Side-chain preferences of a nanobody modelled against a WYL domain-containing protein

A lone arginine stands among the glutamates of the site examined here, a surface built mainly from strands of a WYL domain-containing protein.

Target sequence: MLSYKKLYNVILRAEKGETYNSIKNRYSLGFLEETDLGSKMEIEFQTDSFEILSKQLIEYGSGIEIVQPDELKCITRKHLAQITNHCLNLI

Starting nanobody (VHH): QLQLVESGGGLVQAGGSLRLSCTASGSANALGWFRQGPGKEREFVAYIQTSTGITYYADSVKGRFTISRDNAKNTLYLQMNSLKSEDTAVYYCAAKTDRGNPTFDVWGKGTRVTVSS

Computed backbone of the complex, before any changes:
Amino acid sequence: MLSYKKLYNVILRAEKGETYNSIKNRYSLGFLEETDLGSKMEIEFQTDSFEILSKQLIEYGSGIEIVQPDELKCITRKHLAQITNHCLNLI
Amino acid sequence: QLQLVESGGGLVQAGGSLRLSCTASGSANALGWFRQGPGKEREFVAYIQTSTGITYYADSVKGRFTISRDNAKNTLYLQMNSLKSEDTAVYYCAAKTDRGNPTFDVWGKGTRVTVSS
Repeated sequence: MLSYKKLYNVILRAEKGETYNSIKNRYSLGFLEETDLGSKMEIEFQTDSFEILSKQLIEYGSGIEIVQPDELKCITRKHLAQITNHCLNLI
Repeated sequence: QLQLVESGGGLVQAGGSLRLSCTASGSANALGWFRQGPGKEREFVAYIQTSTGITYYADSVKGRFTISRDNAKNTLYLQMNSLKSEDTAVYYCAAKTDRGNPTFDVWGKGTRVTVSS
């Protein structure tokens, strides 16, 4: 082994149904824990890239909430702002 | 064996406040409150993840109820403000002790809350 793969813990809340099923399938390899909160599932998993994860999470819109960490929230907000600014320039 | 004992239930007028307590005999991954109203299914109210302090509230109680812990006393609290008649229920303390199961697996016997108009 040349190096350790650095992993980061992430906590999301997902609407039950299609959003939850998609997240569970997509991040199954890094899965740690989930909790049934009624209308939502709270999911903890590991990822190696906030850049990749943030772009994937934007697809779900309001169907997900990023609970932790704050760094992922910040990166996701940046990507969303970039997409929004690009869309405004296409008019 | 983890045991959970609720207290603090009672009769309260609408608009009033009440604080529920739950003493735990051991540790859990998460602690929460559920309730069952007359003729209704048991429903989620609030939870706290013990390692992170992360909380979550059902929409019906958000902004009115606050979950908290006293780590020194191993006690879970539910502060209930602006109570409504629809909050009338038996309130259960619950714990999640199995990381492999999404559901809460240890339950208290419950404490009754009645909100009168």

All structures and outcomes below were computed rather than measured, and real binding may differ. Numbering runs sequentially along each chain, without an antibody scheme. Each variant was compared with the template, the best design up to that point.

Initially, the binder's third complementarity-determining region (CDR3) lay along target Glu33 to Asp36. Its CDR2 and adjoining framework met target residues including Arg13, Leu37, Glu42 and Val67.

1. The CDR3 mutations p.Lys96Ala and p.Arg99Met were together strongly disfavored by the calculation. Both original residues had formed salt bridges with target Glu33, and Lys96 had also hydrogen-bonded to the target's Glu34 backbone. The variant could not be placed reliably, perhaps because neither replacement offered a positive charge.

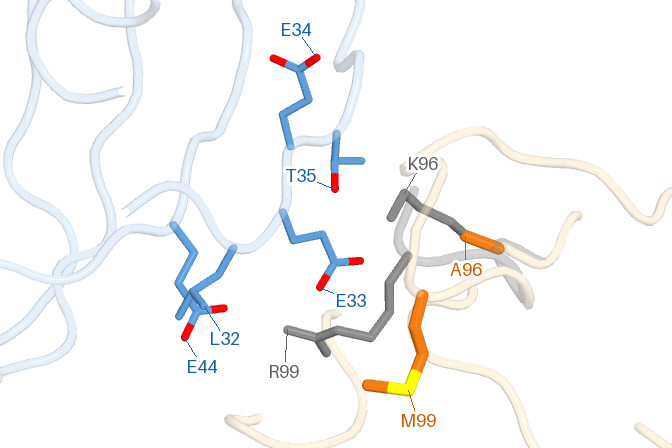
Mutations p.Lys96Ala and p.Arg99Met are laid onto the template's pose, with old side chains gray, new ones orange, and target residues, including Glu33 and Glu34, blue. Only one of the repeated predictions is pictured each time, with dashes for its possible hydrogen bonds; the description keeps to bonds found in a majority of the models.

2. At the start of CDR2, p.Tyr47Leu was predicted to impair binding severely. The tyrosine had rested against target Thr35 and Leu37 while hydrogen-bonding to Glu42. Leucine has neither the ring nor the hydroxyl, which may explain why no dependable complex emerged.

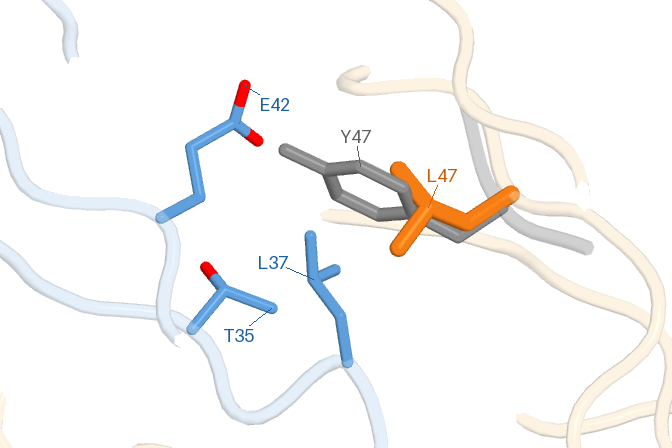
Mutation p.Tyr47Leu is shown beside target Thr35, Leu37 and Glu42.

3. Combining p.Gln49Lys in CDR2 with p.Thr103Lys in CDR3 was predicted to improve binding, and this variant became the template. Where glutamine had only grazed the target, Lys49 lay against Ile11 and formed salt bridges with Glu33 and Glu44. Binder position 103, previously without a steady partner, paired with target Asp36. Charge complementarity probably helped, although neither mutation was tested alone.

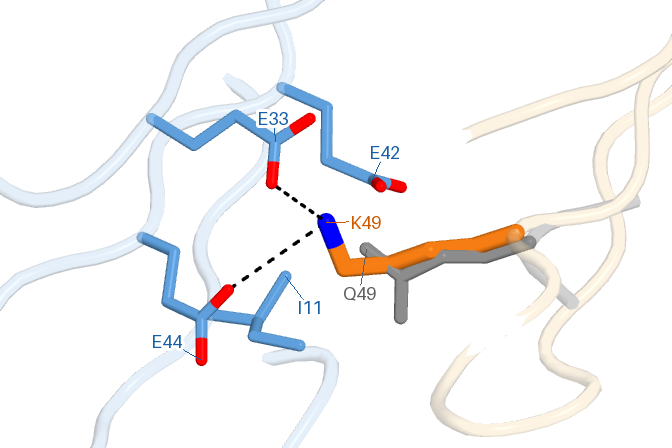
Mutation p.Gln49Lys appears with target Ile11, Glu33, Glu42 and Glu44.

4. On the strand leaving CDR2, p.Tyr56Gln was predicted to be harmless but offered no gain and was not kept. Ring contacts with target Arg13 and Leu37 gave way to a hydrogen bond with Gln68. The binder shifted, its Tyr57 gaining a backbone hydrogen bond to target Arg13 while its Tyr47 and Ile54 lost packing. These changes may have offset one another.

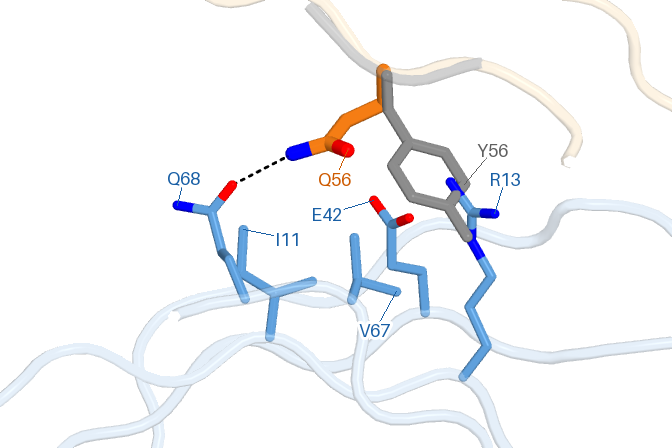
Mutation p.Tyr56Gln is shown near target Arg13 and Gln68, with the old binder laid onto the new pose.

5. The pair p.Lys49Arg and p.Lys103Thr performed about as well as the template in silico and was not adopted. Arg49 kept the salt bridges to target Glu33 and Glu44 and added Glu42, but contacts with target Ile11 and the bridge from position 103 to Asp36 were lost. Either that bridge mattered little or the arginine compensated.

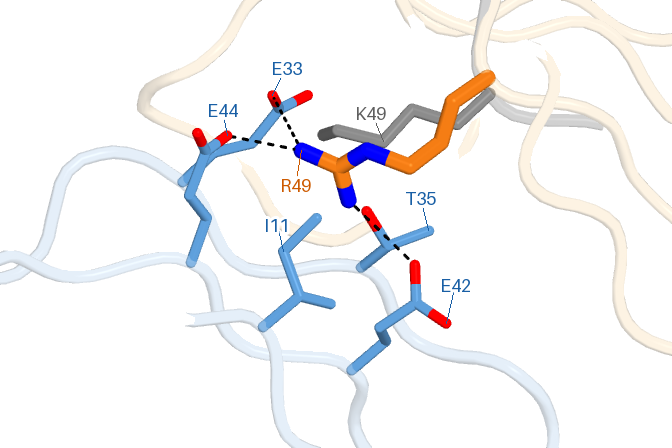
Mutation p.Lys49Arg is drawn with target Ile11, Glu33, Glu42 and Glu44.

6. The calculation disfavored p.Arg99Asp in CDR3. Arginine had leaned on target Glu33 and paired with its charge, whereas aspartate found no lasting contact and the binder moved. A carboxylate was presumably a poor match for this acidic patch.

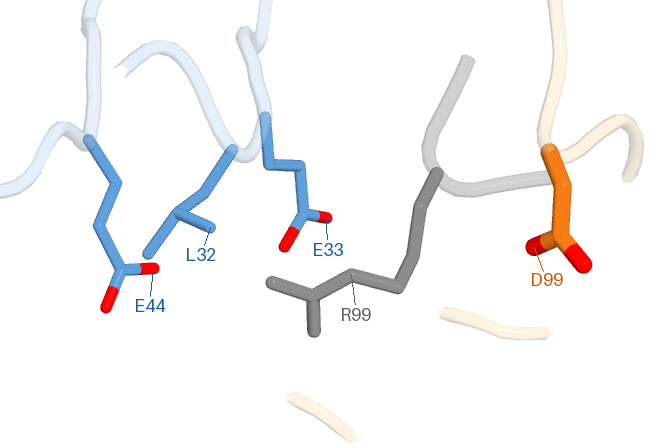
Mutation p.Arg99Asp appears beside target Leu32, Glu33 and Glu44.

7. Together, p.Arg99Tyr and p.Phe104Arg in CDR3 were predicted to be very harmful. They removed, respectively, a salt bridge to target Glu33 and a ring resting on Thr35, and no credible binding arrangement was found. Either loss could have contributed.

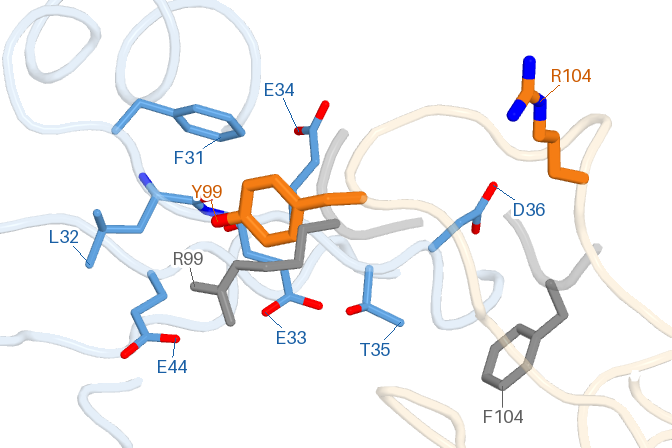
Mutations p.Arg99Tyr and p.Phe104Arg are laid onto the template's pose near target Glu33 and Thr35.

8. The CDR3 variant p.Pro102His underperformed in silico. Histidine preserved the main-chain hydrogen bond with target Asp36 and the contacts with Glu34 and Met41, but lay against Asp36 instead of Thr35. Proline may have fitted Thr35 better, or its rigid ring may have steadied the loop.

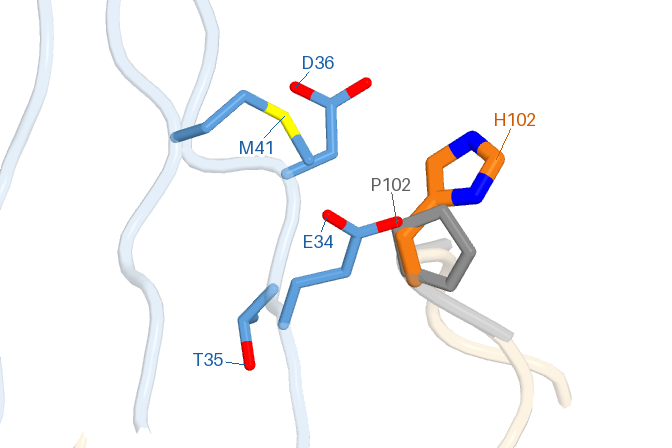
Mutation p.Pro102His is shown with target Glu34, Thr35, Asp36 and Met41.

9. Pairing p.Asn29Lys in CDR1 with p.Arg99Asn was predicted to impair binding. Position 29 lost its glancing contact with target Glu33, while Asn99 merely brushed that glutamate and the binder shifted. As in variant 6, the missing Arg99 salt bridge was a plausible cause, though Lys29 could have contributed.

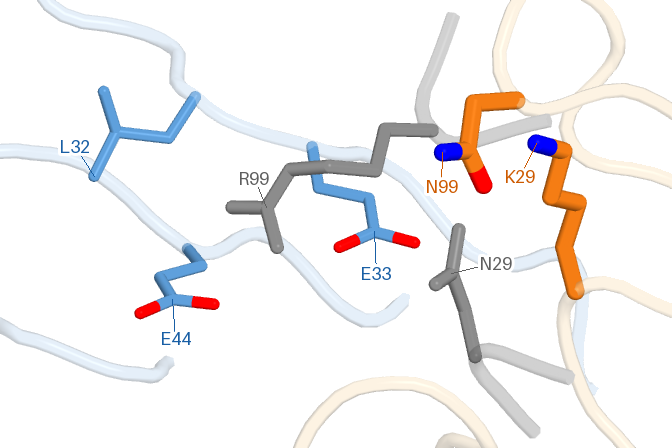
Mutations p.Arg99Asn and p.Asn29Lys appear with target Leu32, Glu33 and Glu44.

10. Introducing p.Lys49Arg with p.Gly100Tyr in CDR3 left the prediction essentially unchanged, and the template stood. Arg49 again bridged target Glu33, Glu42 and Glu44 at the expense of Ile11 packing. Tyr100 only skimmed target Phe31, Leu32 and Glu34, where glycine had made no stable contact. A new main-chain hydrogen bond between binder Arg99 and target Glu34 brought no evident net benefit.

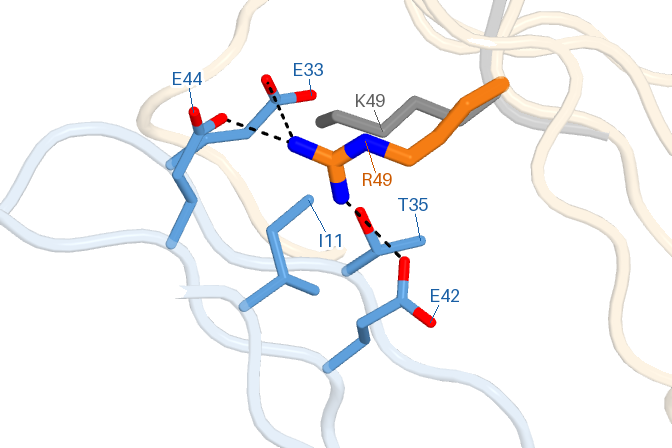
Mutation p.Lys49Arg is shown among target Ile11, Glu33, Glu42 and Glu44.

11. In CDR2, p.Lys49Asp was heavily disfavored by the calculation. Packing against target Ile11 and the salt bridges to Glu33 and Glu44 disappeared, leaving a negative charge near Glu33 in a displaced complex. Since variants carrying arginine here were tolerated, the sign of the charge seemed decisive.

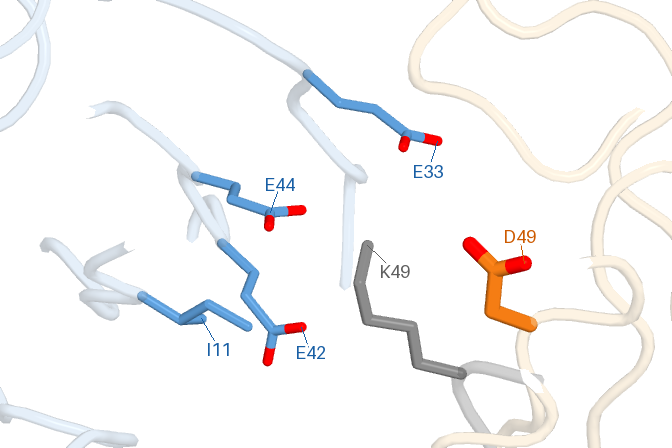
Mutation p.Lys49Asp is drawn beside target Ile11, Glu33, Glu42 and Glu44.

12. The variant p.Tyr56Ile outperformed the template in silico and replaced it. Isoleucine settled against target Val67, whereas tyrosine had touched Arg13 and Leu37. In the shifted complex, binder Asn29 hydrogen-bonded to target Glu33, binder Phe34 met target Leu37, and binder Ile54 left target Ile11 and Val67. The backbone hydrogen bond to target Arg13 passed from binder Thr55 to Tyr57. Similar shifts had accompanied disfavored variants, so the gain may have owed more to the hydrophobic fit against Val67, which glutamine had not provided.

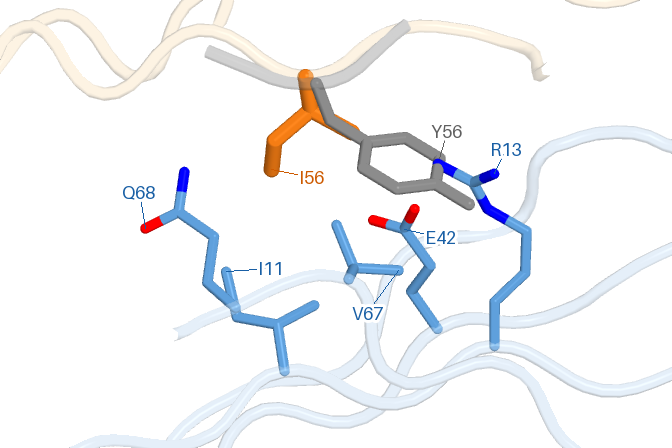
Mutation p.Tyr56Ile is shown near target Arg13 and Val67, with the old binder laid onto the new pose.

13. At the base of CDR3, p.Lys96Tyr was predicted to be highly harmful. Lysine had bridged to target Glu33 and rested on Thr35; with tyrosine, the binder's position became uncertain. This single mutation suggested that a slender, positively charged side chain suited the site far better than a bulky neutral one.

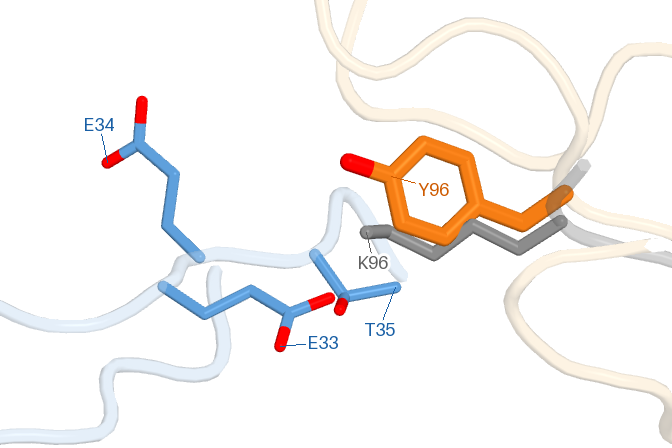
Mutation p.Lys96Tyr appears with target Glu33, Glu34 and Thr35.

14. With p.Tyr47Asn, the design underperformed by a wide margin in silico. Asparagine scarcely reached target Thr35, Leu37 and Glu42, so the tyrosine's packing and hydrogen bond were lost. It was probably too short, and new contacts from binder Ile54 and Ile56 did not make up the difference.

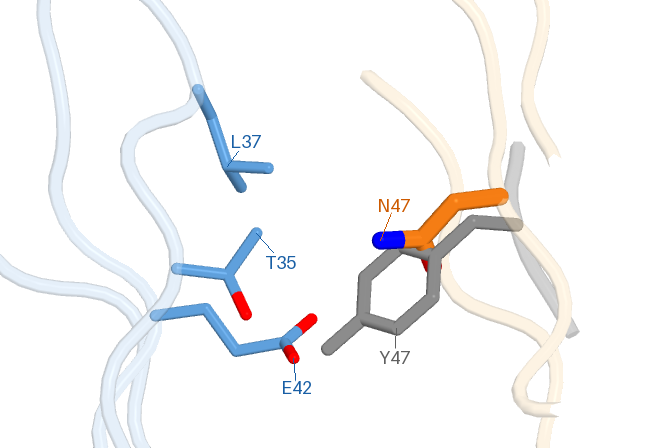
Mutation p.Tyr47Asn is drawn with target Thr35, Leu37 and Glu42.

15. The combination of p.Tyr47Trp and p.Arg99Leu was predicted to impair binding greatly. Tryptophan retained the contact with target Thr35 and a hydrogen bond to Glu42 but lost Leu37. Leu99 could form no salt bridge with target Glu33, which also lost its hydrogen bond from binder Asn29. Binder Lys96 gained hydrogen bonds without rescuing the variant, and the two mutations' effects could not be separated.

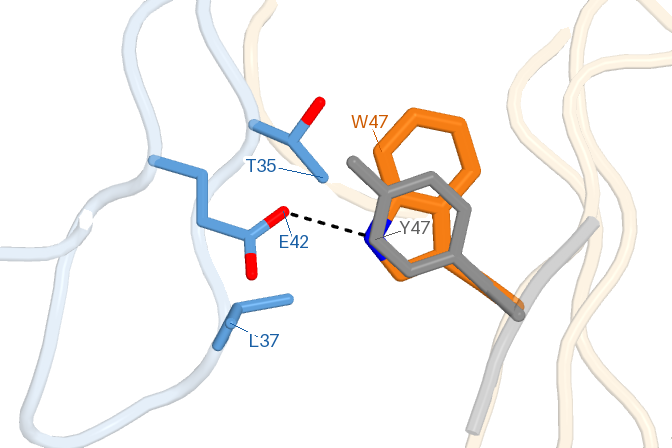
Mutation p.Tyr47Trp appears beside target Thr35, Leu37 and Glu42.

16. Beyond the CDR2 loop, p.Ile56Asp was disfavored by the calculation. Aspartate gave up target Val67, touched Arg13 and Leu37, and formed salt bridges with Arg13 and Lys40. The contacts that binder Asn29, Phe34 and Tyr57 had gained in variant 12 were lost. Those losses, perhaps with the cost of stripping water from a carboxylate, apparently outweighed the new ion pairs.

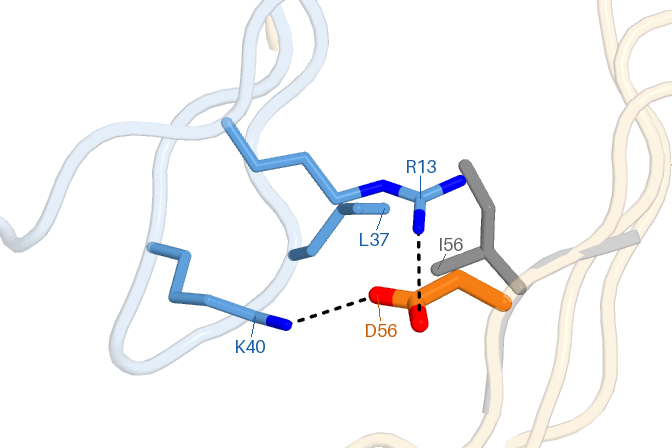
Mutation p.Ile56Asp is shown near target Arg13, Leu37 and Lys40, with the old binder laid onto the new pose.

The best design was variant 12, carrying p.Gln49Lys, p.Tyr56Ile and p.Thr103Lys. It far outperformed the starting nanobody in silico, and its interface was modelled with confidence.

Final sequence: QLQLVESGGGLVQAGGSLRLSCTASGSANALGWFRQGPGKEREFVAYIKTSTGITIYADSVKGRFTISRDNAKNTLYLQMNSLKSEDTAVYYCAAKTDRGNPKFDVWGKGTRVTVSS

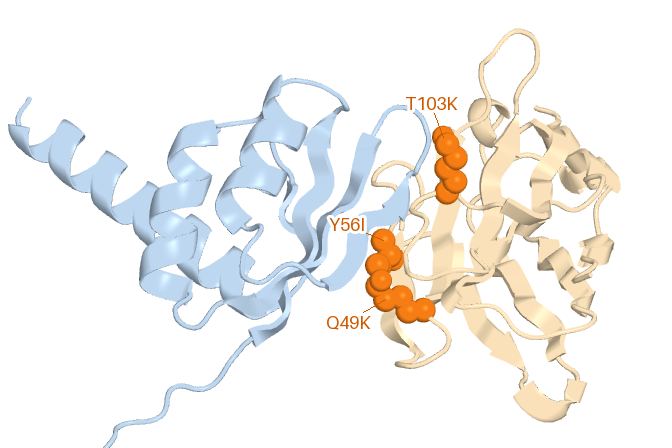
The whole final complex shows the target in pale blue and the binder in pale orange, with side chains that differ from the start as orange spheres.

Overall, the predictions favored a binder that met target Glu33 and Glu44 with positive charge: lysine at 96, arginine at 99, and lysine or probably arginine at 49. The case for Lys103 opposite target Asp36 was less clear. They also favored tyrosine at binder position 47, spanning target Thr35 and Leu37 while hydrogen-bonding to Glu42, along with proline at 102 and a branched hydrophobic residue, isoleucine, at 56 against target Val67. Binder Phe104 covered target Thr35 but was never tested alone.

The calculations argued against acidic residues at binder positions 49, 56 and 99, against removing the charges around target Glu33, and against smaller side chains at binder position 47. Added salt bridges did not guarantee better predicted binding when other contacts were given up to make them.